Substitutions in a nanobody against the ribosomal silencing factor RsfS

The target is RsfS from a Spirochaetaceae bacterium: MEQLSDREQIMDCARLLAEHKGEQTIALYVGAVCSFTDYIVITTANSSGHARGLQNHLQQFLHERGLTPLNGYKRHEESSWNLVDLGFAVVHIMSREAREFYELENLWFSGDEVFRSPAG

The starting binder is a 117-residue nanobody: QVQLQESGGGLVQPGGSLRLSCAASGSISSLDNVGWYRQAPGKQREPVAISVSGRPPNYAEPVKGRFTISRDNAQNKVYLQMNSLKPEDTAVYYCWLLQRNSYPPSWGQGTQVTVSS

Computed backbone of the complex, before any changes:
Amino acid sequence: MEQLSDREQIMDCARLLAEHKGEQTIALYVGAVCSFTDYIVITTANSSGHARGLQNHLQQFLHERGLTPLNGYKRHEESSWNLVDLGFAVVHIMSREAREFYELENLWFSGDEVFRSPAG
Amino acid sequence: QVQLQESGGGLVQPGGSLRLSCAASGSISSLDNVGWYRQAPGKQREPVAISVSGRPPNYAEPVKGRFTISRDNAQNKVYLQMNSLKPEDTAVYYCWLLQRNSYPPSWGQGTQVTVSS
């Protein structure tokens, strides 16, 4: 039997999102540069329907791994940015427009990349 | 809701110093995760400094050794001490605050720093 580390869990999570066509999926270790979490996953959805699909796949993945979101995973009306807070990690599903506007990954310019989906 | 207000910018000679302040107000849980970035006209935003409580600060290479980030938790203020200023430091400087329950990060309207003789 093998116990998955937080790092392995997040790499699996990021891979799941990329396999379901989340574009430019990355995962960063941010424990040294973020006060409340250790990992950030960011992926891009190309439509509100795609974003909902990614959220559904993520929710199933979390359920299968016994991981429960701290924010109670509540669907919001904003389809351009969806957040799932796992405590040890936060997962962001964003539209391309929101991702470019906020440049969220720049807040952690010193973070260590642990996953990046293949370039297209 | 968090509001950030930067101040302390201005015109300064090369080699001079400025201290920027950022006043945070509103729904603030802590100043545990703060930073600065800057944007010069016609250029992309670039990071300047990150401070996380209990950790050494992180600085972008162009400013290492010249800039120092600090905070005053009692007054909800973040500071950027800028020494040995160069023309290349000319930009609008923005502070930001990241809190677990406030995405996207909060940032202010910025303060202009101009380094010119």
């Amino acid at each position: 039997m093998e116990q998955l580390s937080d790092r392995e869990q997040i790499m699996d999570c990021a891979r799941l999102l990329a396999e379901h066509k989340g574009e430019q999926t990355i995962a960063l270790y941010v424990g040294a540069v973020c006060s409340f979490t250790d990992y950030i996953v960011i992926t891009t959805a190309n439509s509100s329907g795609h974003a909902r699909g990614l959220q559904n796949h993520l929710q199933q993945f979390l359920h299968e791994r016994g991981l429960t979101p701290l924010n109670g995973y509540k669907r919001h009306e904003e389809s351009s940015w969806n957040l799932v807070d796992l405590g040890f990690a936060v997962v962001h599903i964003m539209s391309r427009e929101a991702r470019e506007f906020y440049e969220l990954e720049n807040l952690w310019f010193s973070g260590d990349e642990v996953f990046r989906s293949p370039a297209g | 809701q968090v509001q950030l207000q930067e101040s302390g910018g201005g015109l300064v000679q090369p080699g001079g110093s400025l201290r920027l302040s950022c006043a945070a107000s509103g729904s603030i849980s802590s100043l545990d995760n703060v930073g600065w970035y800057r944007q010069a006209p016609g250029k992309q935003r670039e990071p300047v400094a990150i401070s996380v409580s209990g950790r050494p600060p992180n600085y972008a290479e162009p400013v290492k050794g010249r800039f120092t980030i600090s905070r005053d938790n009692a007054q909800n203020k973040v500071y950027l001490q800028m020494n040995s200023l160069k023309p290349e430091d000319t930009a609008v400087y923005y502070c930001w605050l990241l809190q677990r329950n406030s995405y996207p990060p909060s940032w202010g309207q910025g303060t202009q720093v101009t380094v010119s003789s």

Numbering runs sequentially along each chain, with no antibody scheme applied. All structures and binding effects here are computed, and none has been measured.

The site includes a target loop around Val33 to Phe36, strand residues Trp81, Leu83 and Asp85, and a partly helical stretch from Phe101 to Phe109. The nanobody's CDR1 and CDR2 meet the loop, CDR3 reaches across all three parts, and the framework lies against the last. Each mutant is built on, and compared with, the best design so far, which I call the working design.

The first mutant is Y59W in CDR2, where the binder's tyrosine only grazes target Phe109. The Y59W form is predicted to grip the target about as tightly, so the working design stays. Tryptophan grazes Phe109 too, while binder Ile50 picks up target Trp108 and binder Arg55 hydrogen bonds to the backbone of target Ala32. A larger ring probably has little to gain this far out.

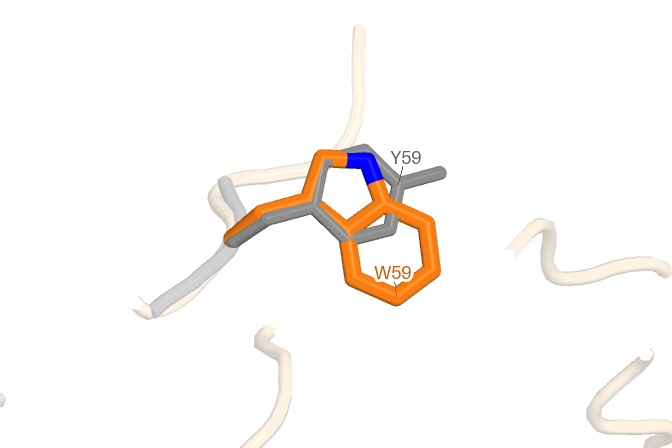
Y59W, with no target residue near enough to draw; close-ups show the old side chain in gray, the new one in orange and target residues in blue. Dashes in these pictures mark polar contacts in a single prediction; the discussion ignores those that don't recur across predictions.

D32L replaces a CDR1 aspartate that lightly brushes target Ser35. Following D32L, the complex shows impaired predicted binding, and the substitution is dropped. The mutant cannot be placed on the target with confidence. So faint a contact does not explain this, though the aspartate may help shape CDR1.

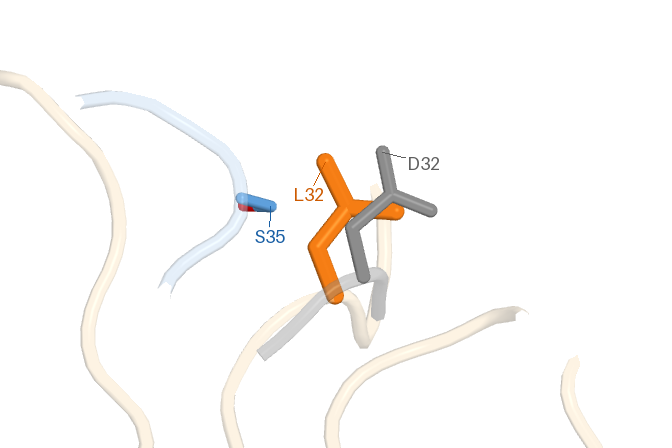
D32L beside target Ser35.

W96R changes a tryptophan at the base of CDR3 that rests on target Leu107. If W96R is introduced, the predicted verdict is a large improvement, and this becomes the working design. Arginine still packs on Leu107, and binder Tyr37 now does too, also hydrogen bonding to its backbone. Binder Asn33 gains a bond to the backbone of target Val33, while a few contacts go, including binder Arg45's bond to target Phe101. Removing the bulky ring plausibly lets the framework settle against Leu107.

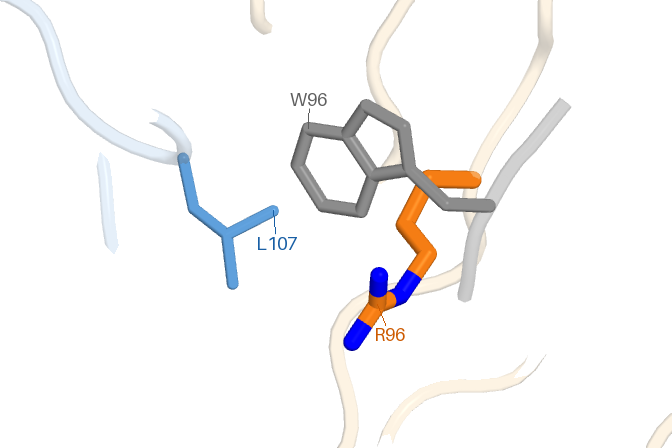
W96R beside target Leu107.

R100K alters a CDR3 arginine that packs on target Phe36 and Asp85, hydrogen bonds to the Phe36 backbone and forms a salt bridge with Asp85. The lysine form is expected to hold on about as tightly, and arginine stays. Lysine keeps the packing and the salt bridge but loses the backbone bond, which suggests that a positive charge on a long side chain is what counts most.

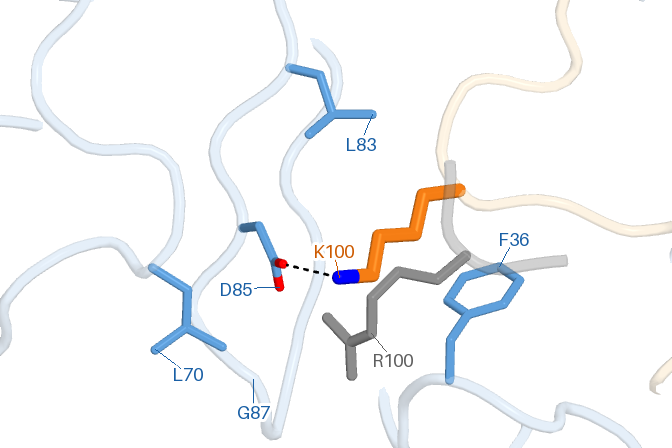
R100K with target Phe36, Leu70, Leu83, Asp85 and Gly87.

N33Y and R100E come together. In CDR1, Asn33 packs on target Cys34 and Ser35 and hydrogen bonds to the backbones of Val33 and Ser35, while Arg100 pairs with target Asp85. Following these substitutions, modelled binding is severely impaired, and both are discarded. No reliable pose emerges. Glutamate would be repelled by Asp85, and tyrosine may be too large for the asparagine's place, but their shares cannot be separated.

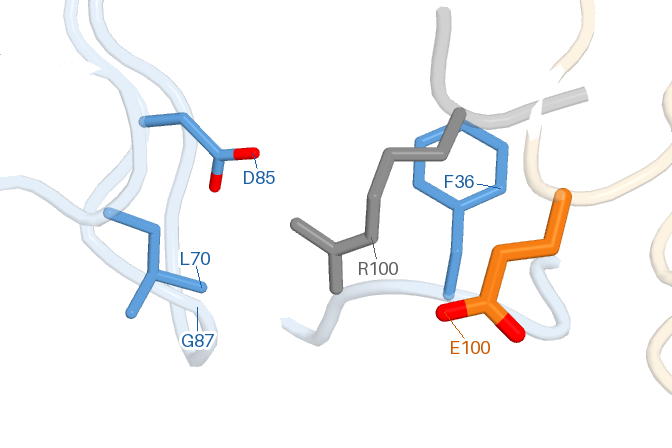
R100E, with the mutant laid onto the earlier design's pose, near target Phe36, Leu70, Asp85 and Gly87.

L98W and Y103F are both in CDR3. Leu98 leans on target Trp108, and Tyr103 on target Trp81, Leu83 and His92. With both introduced, the predicted verdict is improvement, and the pair joins the working design. Trp98 packs on target Phe36 and Trp108 and donates a hydrogen bond to the Val33 backbone, which leucine's side chain cannot do. Phe103 keeps Trp81 and Leu83, trading His92 for target Lys74, Arg75 and His76. Binder Asn33 shifts from Val33 and Cys34 toward Ser35 and Phe36. Fuller aromatic packing is a likely reason, though neither substitution can claim the gain alone.

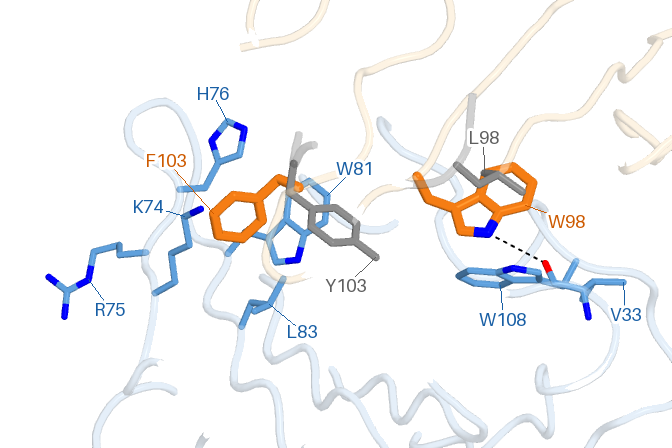
L98W and Y103F among target Val33, Lys74, Arg75, His76, Trp81, Leu83 and Trp108.

R100H returns to the binder arginine that spans target Phe36 and Asp85. The histidine form is predicted to grip less tightly and is set aside. It still packs on Phe36, but the backbone bond disappears and the salt bridge becomes an ordinary hydrogen bond. Histidine is shorter and mostly neutral, so, given that lysine is tolerated, the missing charge is the likeliest cause.

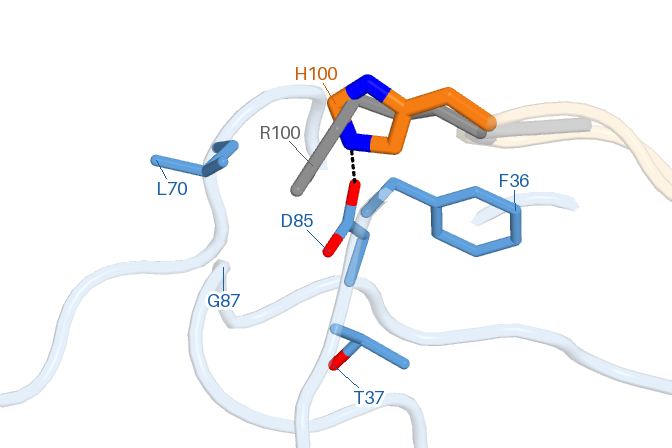
R100H with target Phe36, Thr37, Leu70, Asp85 and Gly87.

The next mutant combines N33L and W98L. Binder Asn33 hydrogen bonds to both the backbone and side chain of target Ser35, and binder Trp98 bonds to the Val33 backbone while packing on Phe36 and Trp108. Following the pair, the complex shows greatly impaired predicted binding, so neither is kept. Leu33 touches target Trp108 instead, and Leu98 packs on Phe36, Leu107 and Trp108. Greasy contact seems a poor replacement for those hydrogen bonds, even with a new one from binder Leu31's backbone to Ser35.

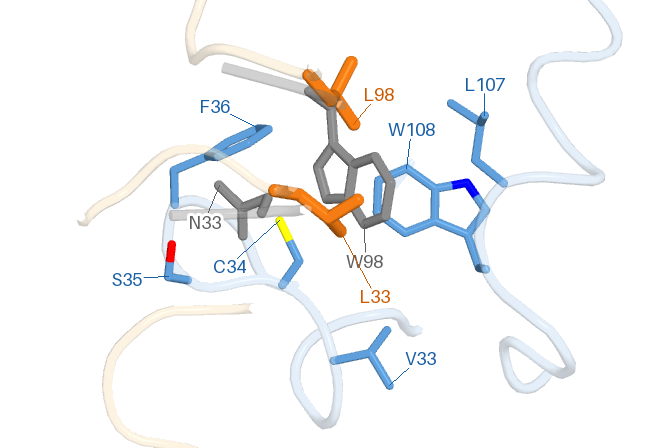
N33L and W98L with target Val33, Cys34, Ser35, Phe36, Leu107 and Trp108.

R96K is paired with Q99L, both in CDR3. In the working design Arg96 packs on target Leu107 and also hydrogen bonds to the Tyr102 backbone, while Gln99 just skims Phe36. If these are introduced, the computed verdict is impairment, and the working design stands. Lysine keeps Leu107 but loses the bond, Leu99 adds no real contact, and binder Trp107 lets go of target Glu103. Arginine's longer reach may matter beyond its charge, although Q99L could contribute.

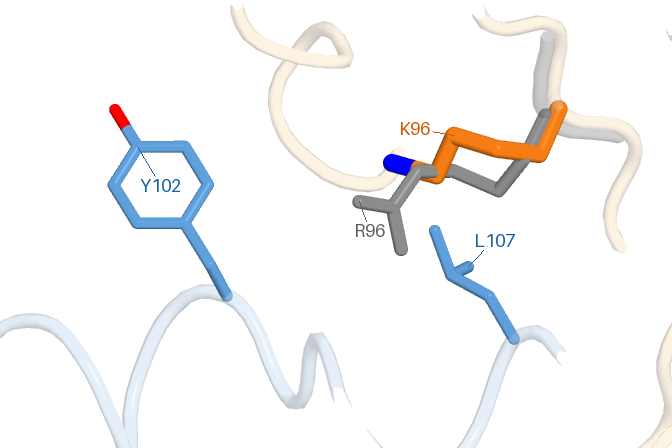
R96K with target Tyr102 and Leu107.

V52I and W98T change two residues facing the same target loop. Val52, in CDR2, sits on target Val33, Cys34 and Ser35, and Trp98 contacts Val33, Phe36 and Trp108. This form is predicted to grip far less tightly and is not carried forward. Isoleucine loses Cys34, threonine keeps only Phe36, and binder Asn101 and Phe103 lose contacts with target Lys74. Threonine probably leaves a gap where the indole was, but isoleucine may also cost something.

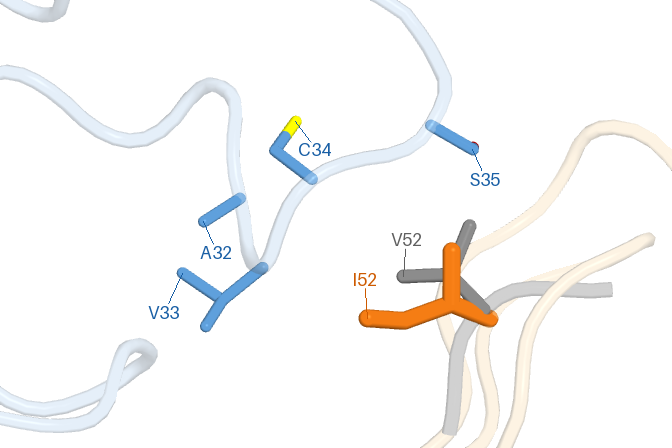
V52I against target Ala32, Val33, Cys34 and Ser35.

V52S and Y59F alter that same valine on the target loop and the CDR2 tyrosine at the edge of target Phe109. Following both, modelled binding is essentially unchanged, and the working design remains. Ser52 packs on target Val33 and Cys34 and hydrogen bonds to the Val33 backbone, perhaps making up for losing Ser35. Binder Arg55 gains a bond to the Cys34 backbone, and Phe59 grazes Phe109 as before. Position 52 apparently need not be hydrophobic.

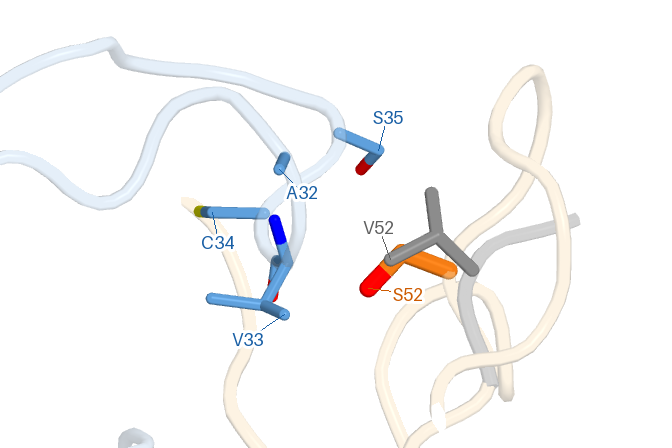
V52S against target Ala32, Val33, Cys34 and Ser35.

P104M and S106R sit late in CDR3. The proline packs on target Trp81, Leu104 and Leu107, and the serine on target Phe101 and Tyr102. With both introduced, the predicted verdict is improvement, giving a new working design. Methionine keeps the leucines but leaves Trp81. Arginine retains the aromatic contacts and adds a salt bridge to target Glu78. Binder Arg100 gains a bond to the backbone of target Gly87, and binder Trp107 moves its backbone bond from target Tyr102 to Phe101. The new charge pair is an appealing explanation, but replacing proline may also relax the loop.

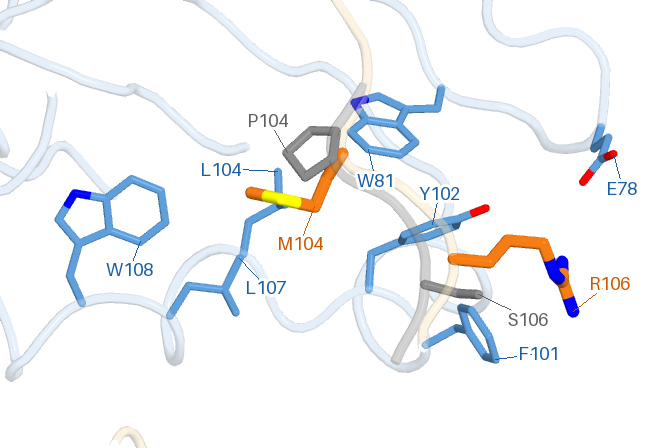
P104M and S106R with target Glu78, Trp81, Phe101, Tyr102, Leu104, Leu107 and Trp108.

F103G removes the CDR3 ring that lies against target Lys74, Arg75, His76, Trp81 and Leu83. The glycine form is expected to grip less tightly, so phenylalanine stays. Glycine makes only glancing contact with His76, Trp81 and Leu83, and binder Arg100 loses its bond to target Gly87. Lost packing is the likely cost, possibly along with a floppier loop.

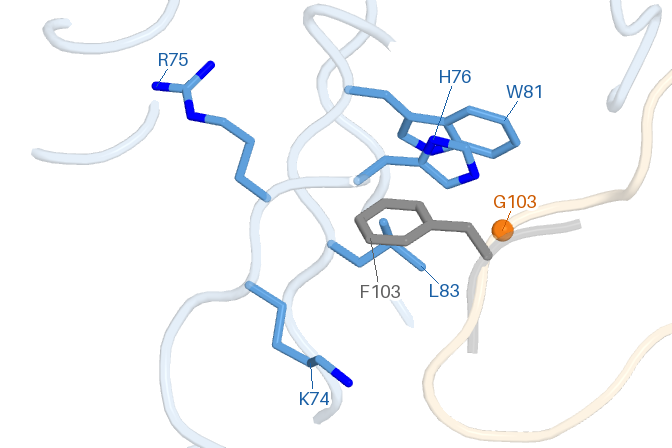
F103G with target Lys74, Arg75, His76, Trp81 and Leu83.

Y59P replaces the CDR2 tyrosine that grazes target Phe109. Following Y59P, predicted binding is heavily impaired, and it is dropped. Proline makes no lasting target contact, and the losses spread to CDR3: Arg96 leaves target Leu107, and Trp98 and Arg100 lose their bonds to target Val33 and Gly87. Since tryptophan and phenylalanine are tolerated here, I suspect proline distorts the nanobody's own backbone.

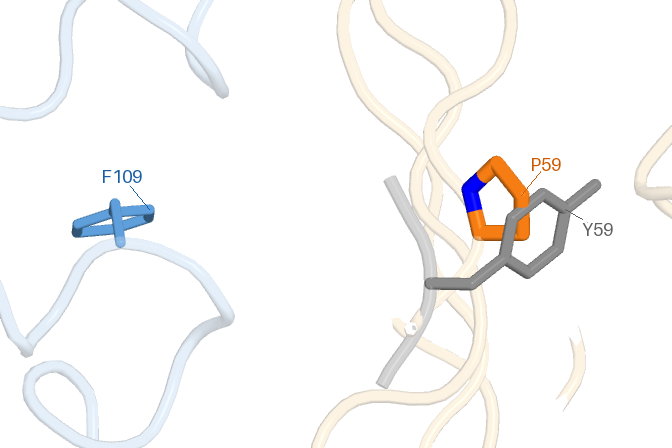
Y59P near target Phe109.

F103S swaps the binder's ring on the target patch of Lys74 to His76, Trp81 and Leu83 for a small polar group. If it is introduced, the computed verdict is impairment, and the working design is retained. Serine hydrogen bonds to His76 and packs on it and Trp81, but loses the rest, and binder Arg100 again loses target Gly87. Together with glycine, this suggests that the patch needs bulk, which a hydrogen bond does not replace.

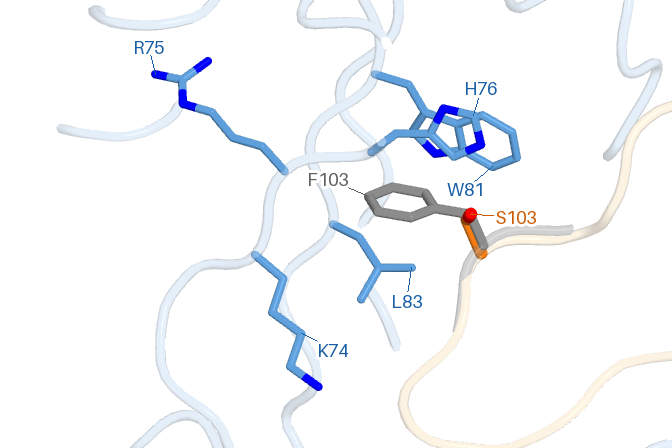
F103S with target Lys74, Arg75, His76, Trp81 and Leu83.

V52I and Y59H change the CDR2 valine on target Val33, Cys34 and Ser35 and the tyrosine bordering target Phe109. This form is predicted to grip less tightly and is not adopted. Isoleucine again loses Cys34, histidine only skims Phe109, and new contacts from binder Ala60 to Phe109 and binder Asn101 to target Asp85 do not compensate. The loop may have little room beyond valine, but isoleucine is never tested alone.

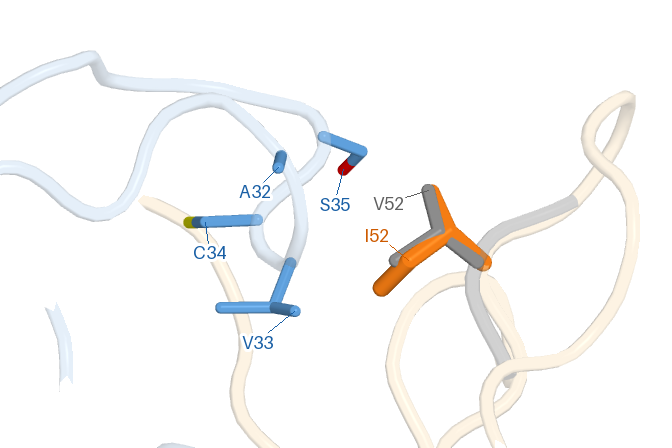
V52I beside target Ala32, Val33, Cys34 and Ser35.

The best design overall carries W96R, L98W, Y103F, P104M and S106R. It is predicted to bind far better than the start, with a confidently modelled interface. Its sequence is: QVQLQESGGGLVQPGGSLRLSCAASGSISSLDNVGWYRQAPGKQREPVAISVSGRPPNYAEPVKGRFTISRDNAQNKVYLQMNSLKPEDTAVYYCRLWQRNSFMPRWGQGTQVTVSS

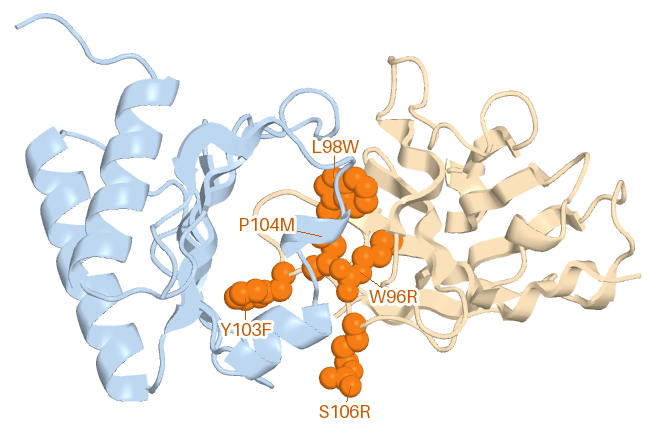
The whole final complex, with the target in pale blue, the binder in pale orange and side chains that differ from the start as orange spheres.

For this target, the predictions favor a CDR3 that combines aromatic packing with well-placed positive charges. The clearest gain is arginine in place of tryptophan at binder position 96, sharing target Leu107 with framework Tyr37. Position 100 wants arginine or lysine facing target Asp85, and position 103 a large ring against target His76, Trp81 and Leu83. On evidence from paired substitutions, the predictions also favor tryptophan at 98 between target Phe36 and Trp108, methionine at 104 on the target's leucines, and arginine at 106 reaching target Glu78.

Against the target's Val33 to Ser35 loop, they favor compact residues, with asparagine at binder position 33 and valine or serine at 52. Avoid proline at 59, leucine at 32, histidine at 100 and very small residues at 103. Be wary too of hydrophobic replacements at 33, isoleucine at 52, lysine at 96, smaller residues at 98 and glutamate at 100, though each of those loses ground only in combination with another substitution.